Shaping a minibinder against Legionella IcmL

A phenylalanine on one strand of IcmL sat in the middle of the site, within reach of two of the starting binder's helices. Around it lay other aromatic and small hydrophobic side chains, bordered by loops carrying aspartates and arginines. IcmL is a type IV secretion protein from Legionella, and the binder was a 93-residue helical miniprotein. All structures and outcomes here came from computer predictions rather than measurements, so real binding may differ.

The target sequence: MKKLLGTVCLVVSSYAMASTQTNYMFFQSDSQAQLVKNADSSYTLTLQNPPNYLSYFSDRPVRSTGLVSLSEFLKLWTDNSIKDNFKEVPPNVAFAMMPASGKQQNFVAVVSSPHYKNNEVSYKLAIIDKQTIQTGKMTHVDAFFDNIPWNPGGFGHSKE

The starting binder: GRRAARRRRYEGDPNRQKLMLYLAPLLQALKSIKNIIAAGGSLSKEEIDEKFNKVLAALKDYKENNDLDDEDEDSVDAITYYAEVQQQAFRAQ

Structure prediction before any mutation:
Amino acid sequence: MKKLLGTVCLVVSSYAMASTQTNYMFFQSDSQAQLVKNADSSYTLTLQNPPNYLSYFSDRPVRSTGLVSLSEFLKLWTDNSIKDNFKEVPPNVAFAMMPASGKQQNFVAVVSSPHYKNNEVSYKLAIIDKQTIQTGKMTHVDAFFDNIPWNPGGFGHSKE
Amino acid sequence: GRRAARRRRYEGDPNRQKLMLYLAPLLQALKSIKNIIAAGGSLSKEEIDEKFNKVLAALKDYKENNDLDDEDEDSVDAITYYAEVQQQAFRAQ
């Protein structure tokens, strides 16, 4: 329900009424993943045993940080009440991960098509920079999701 | 891109991409600090605090050395706040 600092920002609720929406970013991490190149040159990233929660953060007009469940996070791709949700405007995501080679790779991809089953979440990745990336087993996976206007219980985004 | 939702595009925004690639390792560093704290490792409280300060300094440097639009500035400020909350929680232990 509330992340505490979100409650602290009751005074900032009036800012949201000034026709600005709070933009939220998300951070997902996982210790184990598999990265596979698809026939269309996109990739499938499968996070194994993903944590049940992601961190979120925002600044203006509402400054907050907290946790969102993975199941609630995944609704960002399906909830039609959210304007420009992740289905309509797939997010840019900055990834960092460690391939078996031991050389960390960092890249930005457009992320779509999440699927959750068997305690795994998979994403389709379209790499923006056309750089060559390594495939196979990945560890220390971090995903930084670009923002979305998000307002729990309001128009244009999921619950704030 | 103003306060209204900034439309994300498949072709990308080079300045936004540069920002995201800068911020992602800082978020990873914050996760590493959290893991070090949880492990009860050999680092002193002062050494851990310095690691937080280094992340905060990098965020400040990016803001000072780049001409950020409102959305990019908000993103840096959001992550700065996130780092500060974690540092305060650590200091309170």

That central residue was the target's Phe144. The binder's second helix ran past it and across Ala94, while the fourth lay along the target's Phe57 and the loop holding Asp59, Arg60 and Arg63. Each trial was made on, and compared with, the best design so far, called the current lead.

The first trial put tyrosine in place of the binder's Asp77, and predicted affinity fell. The aspartate had formed a salt bridge with the target's Arg60, though it also sat near the like charge of Asp59. Tyrosine rested against Arg60 and Arg63 and hydrogen bonded to the latter, while the binder's Tyr82 lost its hydrogen bond to the target's Ser55. The new contacts apparently did not repay these losses, and the starting design stayed.

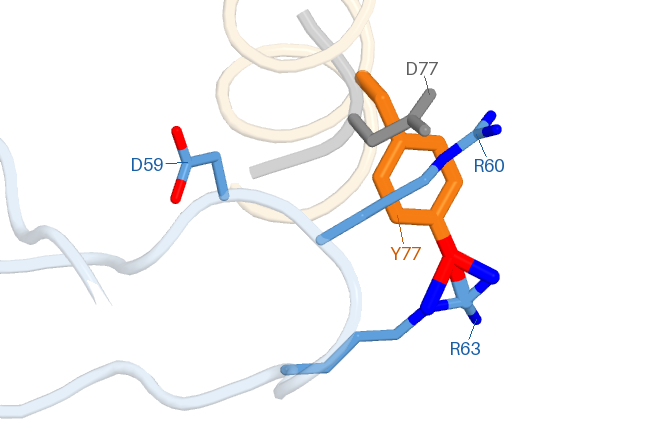
Tyrosine in place of Asp77 beside Asp59, Arg60 and Arg63, with the old side chain gray, the new one orange and target residues blue. Here and below, any dashes link polar atoms that lie close in one sampled model; the description keeps to bonds found in a majority of the models.

The second trial combined phenylalanine in place of Tyr10, tyrosine in place of Leu27 and lysine in place of Ile79. It came out far behind in the prediction, with no reliable placement on the target. Tyr10 had only grazed the surface, but Leu27 and Ile79 had both leaned on the target's Phe57 and Phe144. Burying a lysine among those rings is a likely cost, although the blame cannot be divided among the replacements.

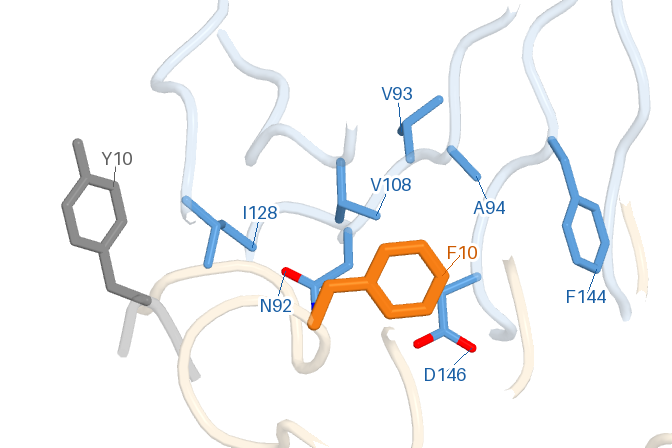
Phenylalanine in place of Tyr10, laid onto the earlier pose, near the target's Asn92, Val108, Ile128 and Asp146.

With phenylalanine in place of Tyr81, the third trial left computed binding about level. The ring stayed against the target's Arg63 and Ser64 but lost touch with Thr65, and the binder's Asp77 gave up its salt bridge to Arg60. The hydroxyl seemed dispensable in this setting, and the current lead was unchanged.

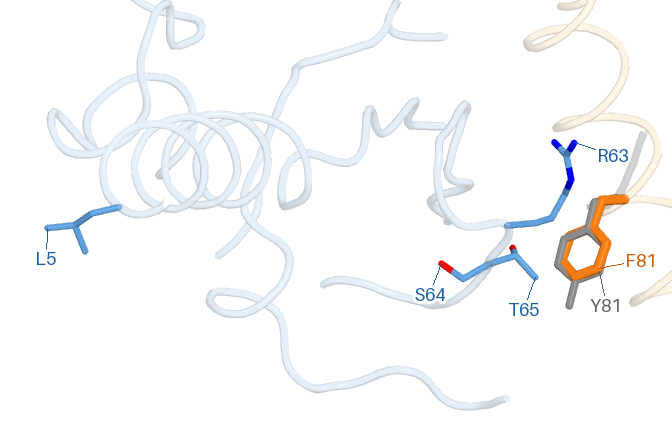
Phenylalanine in place of Tyr81, with the target's Arg63, Ser64 and Thr65.

Glutamate in place of Asp74, the fourth trial, made little difference to predicted affinity. The aspartate had paired with the target's Arg60 while lying close to Asp59, whereas the longer glutamate simply lay against Arg60. Losing an attraction and a repulsion together may have evened out. The replacement was not kept.

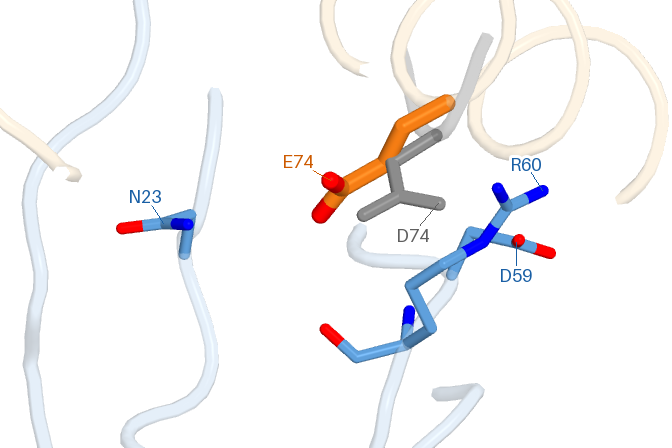
Glutamate in place of Asp74, near the target's Asp59 and Arg60.

The fifth trial placed phenylalanine at Ala78, and computed binding dropped steeply. The alanine had fitted against the target's Ser58 and Asp59, and the variant found no dependable position. The helix probably ran too close to the target here to admit a ring, so alanine stayed.

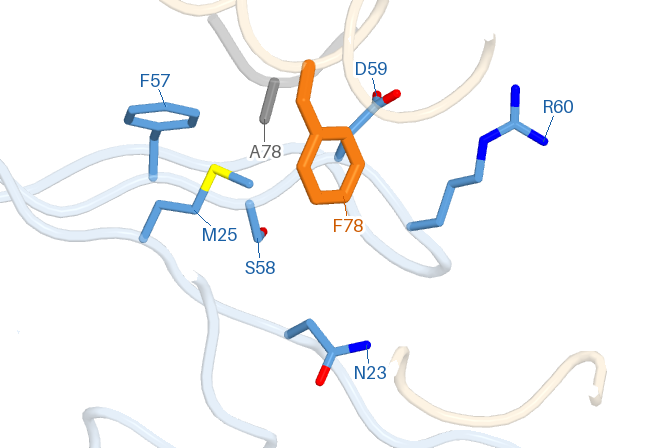
Phenylalanine in place of Ala78, with the target's Met25, Phe57, Ser58 and Asp59.

In the sixth trial, valine in place of Ile79 made predicted binding stronger. Isoleucine had touched the target's Phe57 and Phe144, while valine, shorter by one carbon, reached only Phe57. The binder's Asp77 also lost its salt bridge to Arg60. These contacts do not explain the gain, though a smaller hydrophobic group may have let the helix settle more easily. This design became the current lead.

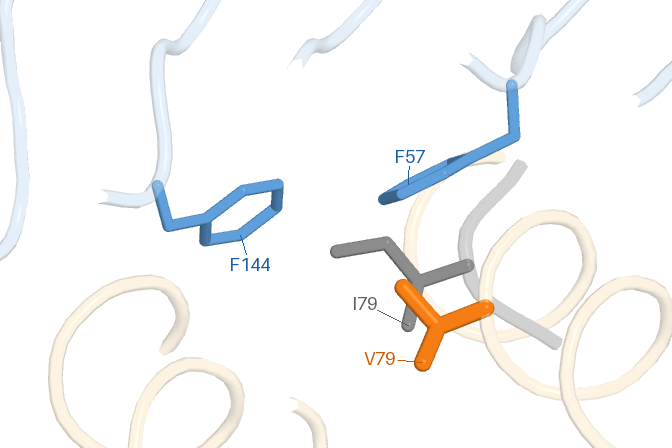
Valine in place of Ile79, beside the target's Phe57 and Phe144.

The seventh trial brought aspartate in place of Leu23, histidine in place of Leu27 and tryptophan in place of Asp77. Predicted affinity fell sharply, and no trustworthy complex emerged. Both leucines had covered the target's Phe144, with Leu27 also reaching Phe27 and Phe57, and Asp77 had by now paired with Arg63. Polar groups on an aromatic patch and a lost salt bridge could each have hurt. None of the replacements was retained.

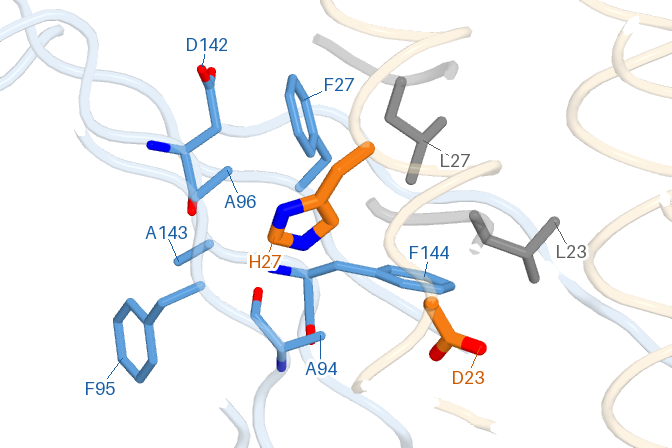
Histidine in place of Leu27 and aspartate in place of Leu23, laid onto the earlier pose, near the target's Phe27, Ala94 and Phe144.

Arginine in place of Glu11 came out behind in the prediction in the eighth trial. The glutamate, in a binder loop, had no lasting contact with the target, and arginine only brushed Asn92. The binder shifted, bringing its Gln17 against the target's Ile128. The contacts offer no clear reason for the loss, and glutamate remained.

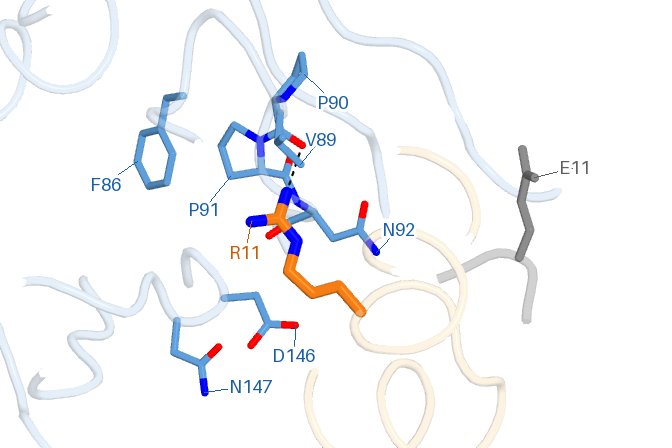
Arginine in place of Glu11, with the old binder laid onto the new pose, near the target's Asn92, Asp146 and Asn147.

For the ninth trial, lysine went in place of Arg2, serine in place of Leu27 and threonine in place of Ser75, and computed binding went down. Unlike the arginine, the lysine came near the like charge of the target's Arg60. Serine at 27 still touched the target's Phe27 but no longer Phe57 or Phe144. Threonine kept Ser75's contact with Met25 without its hydrogen bond to Asp59, and the binder's Gln28 lost its hydrogen bond to Asp142. Any of these could have contributed, and the current lead stood.

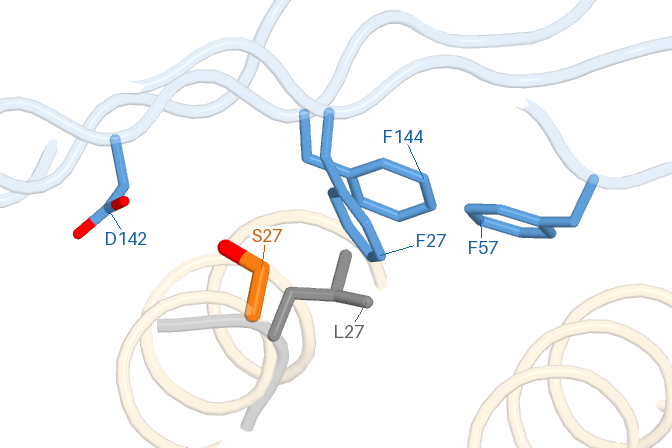
Serine in place of Leu27, among the target's Phe27, Phe57, Asp142 and Phe144.

The tenth trial joined histidine in place of Arg6, leucine in place of Asp74 and phenylalanine in place of Tyr81, and predicted affinity rose. Position 6 had no stable contact before or after. Leucine gave up the aspartate's salt bridge to the target's Arg60 and backbone hydrogen bond to Arg63, lying instead against Asp59 and Arg60. Phenylalanine added Thr65 to the ring's contacts with Arg63 and Ser64. The binder moved, and its Asp77 regained the salt bridge to Arg60. Less negative charge near Asp59 may have helped, but this trial could not apportion credit. All three replacements entered the current lead.

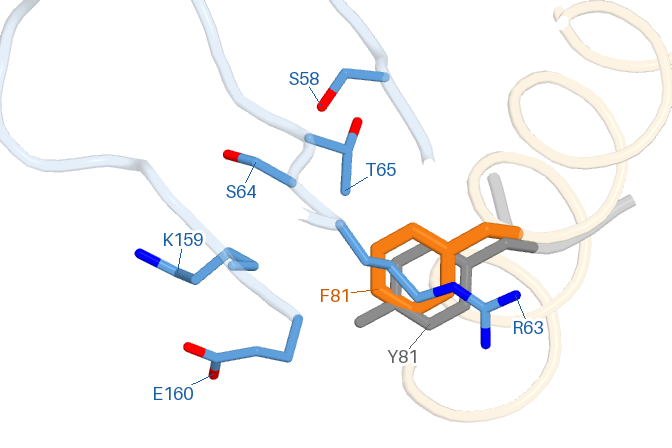
Phenylalanine in place of Tyr81, near the target's Ser58, Arg63, Ser64 and Thr65.

The eleventh trial returned tyrosine in place of Phe81, and predicted binding was much weaker. Either ring lay against the target's Arg63, Ser64 and Thr65, so the contacts do not account for the drop, although the binder did shift. Since the two residues had been about equal in the third trial, the hydroxyl probably became a burden only alongside the other replacements. Phenylalanine stayed.

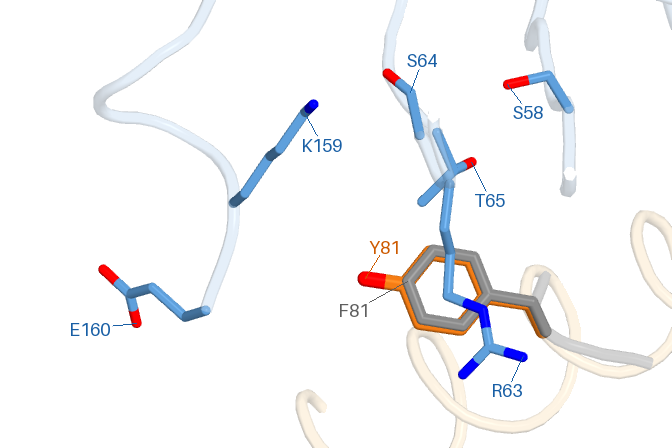
Tyrosine in place of Phe81, near the target's Ser58, Arg63, Ser64 and Thr65.

The twelfth trial tried arginine in place of Glu11 on the newer lead, and computed binding went down. Glutamate had skimmed the target's Asn92, while arginine rested on Val110. That hydrophobic neighbor offered no partner for a charge, but the contacts again left the loss largely unexplained. Having trailed in both backgrounds, arginine was left out.

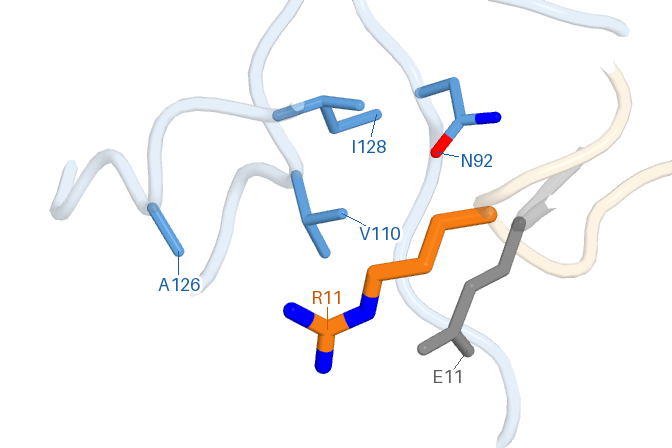
Arginine in place of Glu11, near the target's Asn92, Val110 and Ile128.

Lysine in place of Ser75, the thirteenth trial, sent predicted affinity down a long way. Lysine kept the serine's contact with the target's Met25 and added a salt bridge to Asp146 and a hydrogen bond to Asn147. The binder also shifted, its Gln17 meeting Ile128. The new bonds looked attractive, but fitting so long a side chain may have disturbed the rest of the interface. Serine was retained.

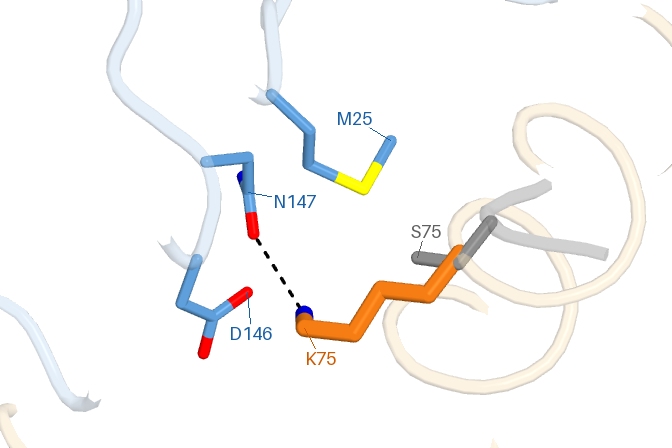
Lysine in place of Ser75, with the target's Met25, Asp146 and Asn147.

In the fourteenth trial, aspartate in place of Tyr10 finished far behind in the prediction. In the current lead, this loop tyrosine lay against the target's Asn92 and Asp146 and hydrogen bonded to Asn147. Aspartate held none of these contacts, perhaps being too short and repelled by Asp146. As the binder moved, its Gln17 reached Ile128 and its Glu71 bonded to Asn147, evidently without making up the difference. Tyrosine stayed.

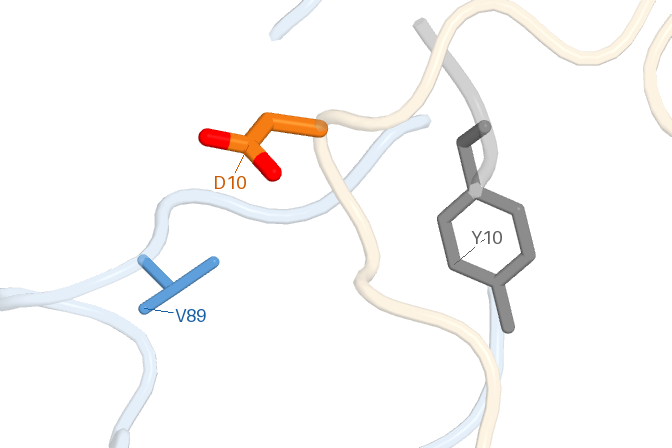
Aspartate in place of Tyr10, with the old binder laid onto the new pose and the target's Val89 shown.

The fifteenth trial put aspartate in place of Tyr82. Computed binding plunged, and the binder could not be placed with any certainty. Tyrosine had laid its ring against the target's Phe57 and Ser55 while hydrogen bonding to that serine. A short, charged side chain presumably could not do both jobs, and the replacement was dropped.

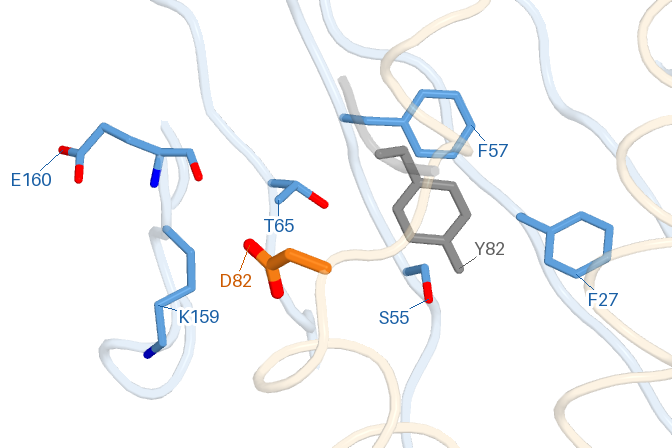
Aspartate in place of Tyr82, laid onto the earlier pose, near the target's Phe27, Ser55 and Phe57.

Predicted binding was far weaker in the sixteenth trial, with glutamate in place of Met20. The flexible methionine had spread across the target's Asn92, Val93, Ala94, Phe144 and Asp146, whereas the variant had no well-defined binding position. Glutamate would probably bury a negative charge on a largely hydrophobic surface, next to an aspartate. Methionine remained.

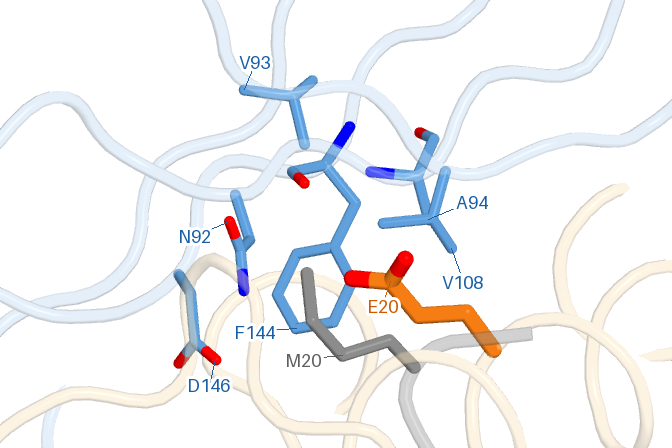
Glutamate in place of Met20, laid onto the earlier pose, near the target's Asn92, Ala94, Phe144 and Asp146.

The seventeenth trial, leucine in place of Ala24, came out ahead in the prediction. Alanine had made only glancing contact with the target's Ala94 and Phe144, while leucine settled along Ala94, Phe95 and Ala96. The binder shifted, its Lys31 gaining a salt bridge with Asp142 and its Tyr10 leaving Asn92. Leucine most likely filled spare room over a hydrophobic strand, and this design became the current lead.

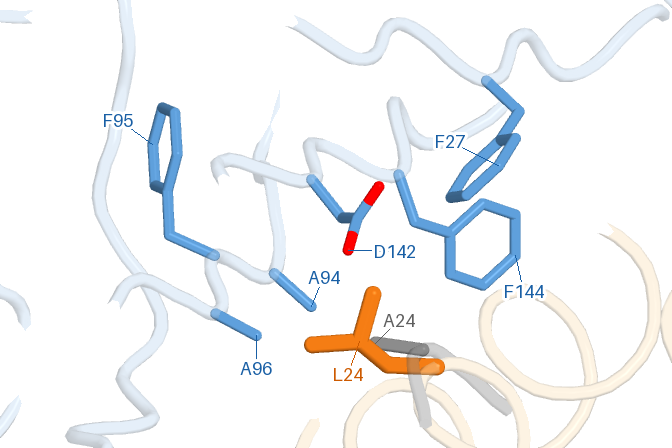
Leucine in place of Ala24, with the target's Ala94, Phe95, Ala96 and Phe144.

Serine in place of Gly1 left predicted affinity essentially unchanged in the eighteenth trial. Neither residue made lasting contact from the binder's tip, and the loss of Gln17's contact with the target's Val108 had no evident cost. Glycine was kept.

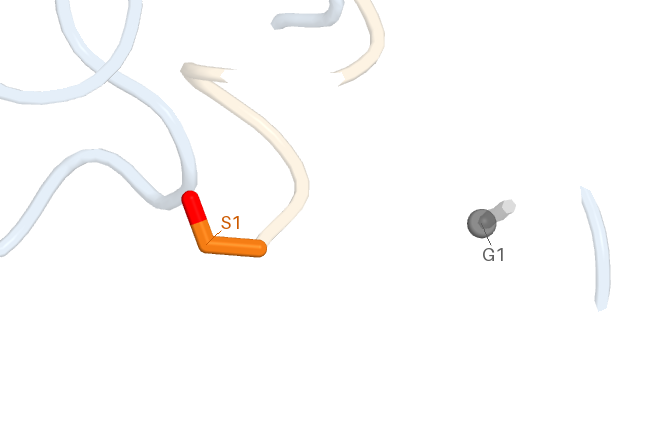
Serine in place of Gly1, with the old binder laid onto the new pose and no target residue near enough to draw.

The best design overall was therefore the one from the seventeenth trial, carrying His6, Leu24, Leu74, Val79 and Phe81. Its predicted binding was far stronger than the starting design's, and its interface was modelled with confidence.

The final binder: GRRAAHRRRYEGDPNRQKLMLYLLPLLQALKSIKNIIAAGGSLSKEEIDEKFNKVLAALKDYKENNDLDDEDELSVDAVTFYAEVQQQAFRAQ

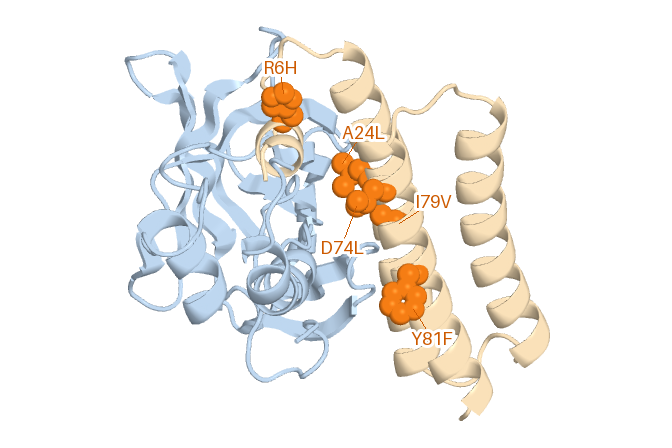
The whole final complex, with the target pale blue, the binder pale orange and the side chains that differ from the start as orange spheres.

The predictions favored a binder that covered the target's Phe27, Phe57, Phe144 and the strand around Ala94 with well-fitted hydrophobic side chains. On the second helix, that meant methionine at 20 and leucine at 24, together with leucines at 23 and 27, which were changed only in combinations. On the fourth, it meant a small residue at 78, valine at 79, a tyrosine at 82 reaching Ser55 and, in the later background, phenylalanine at 81. Polar pairings lined the rim, with the binder's Arg16 meeting Asp146, Gln28 and Lys31 meeting Asp142, and Asp77 meeting Arg60.

The predictions went against acidic residues at binder positions 10, 20 and 82, a ring at 77 or 78, lysine at 75 and arginine at 11. Extra bulk was rewarded at 24, where there seemed to be hydrophobic room to fill, while new polar bonds alone were no guarantee of stronger computed binding.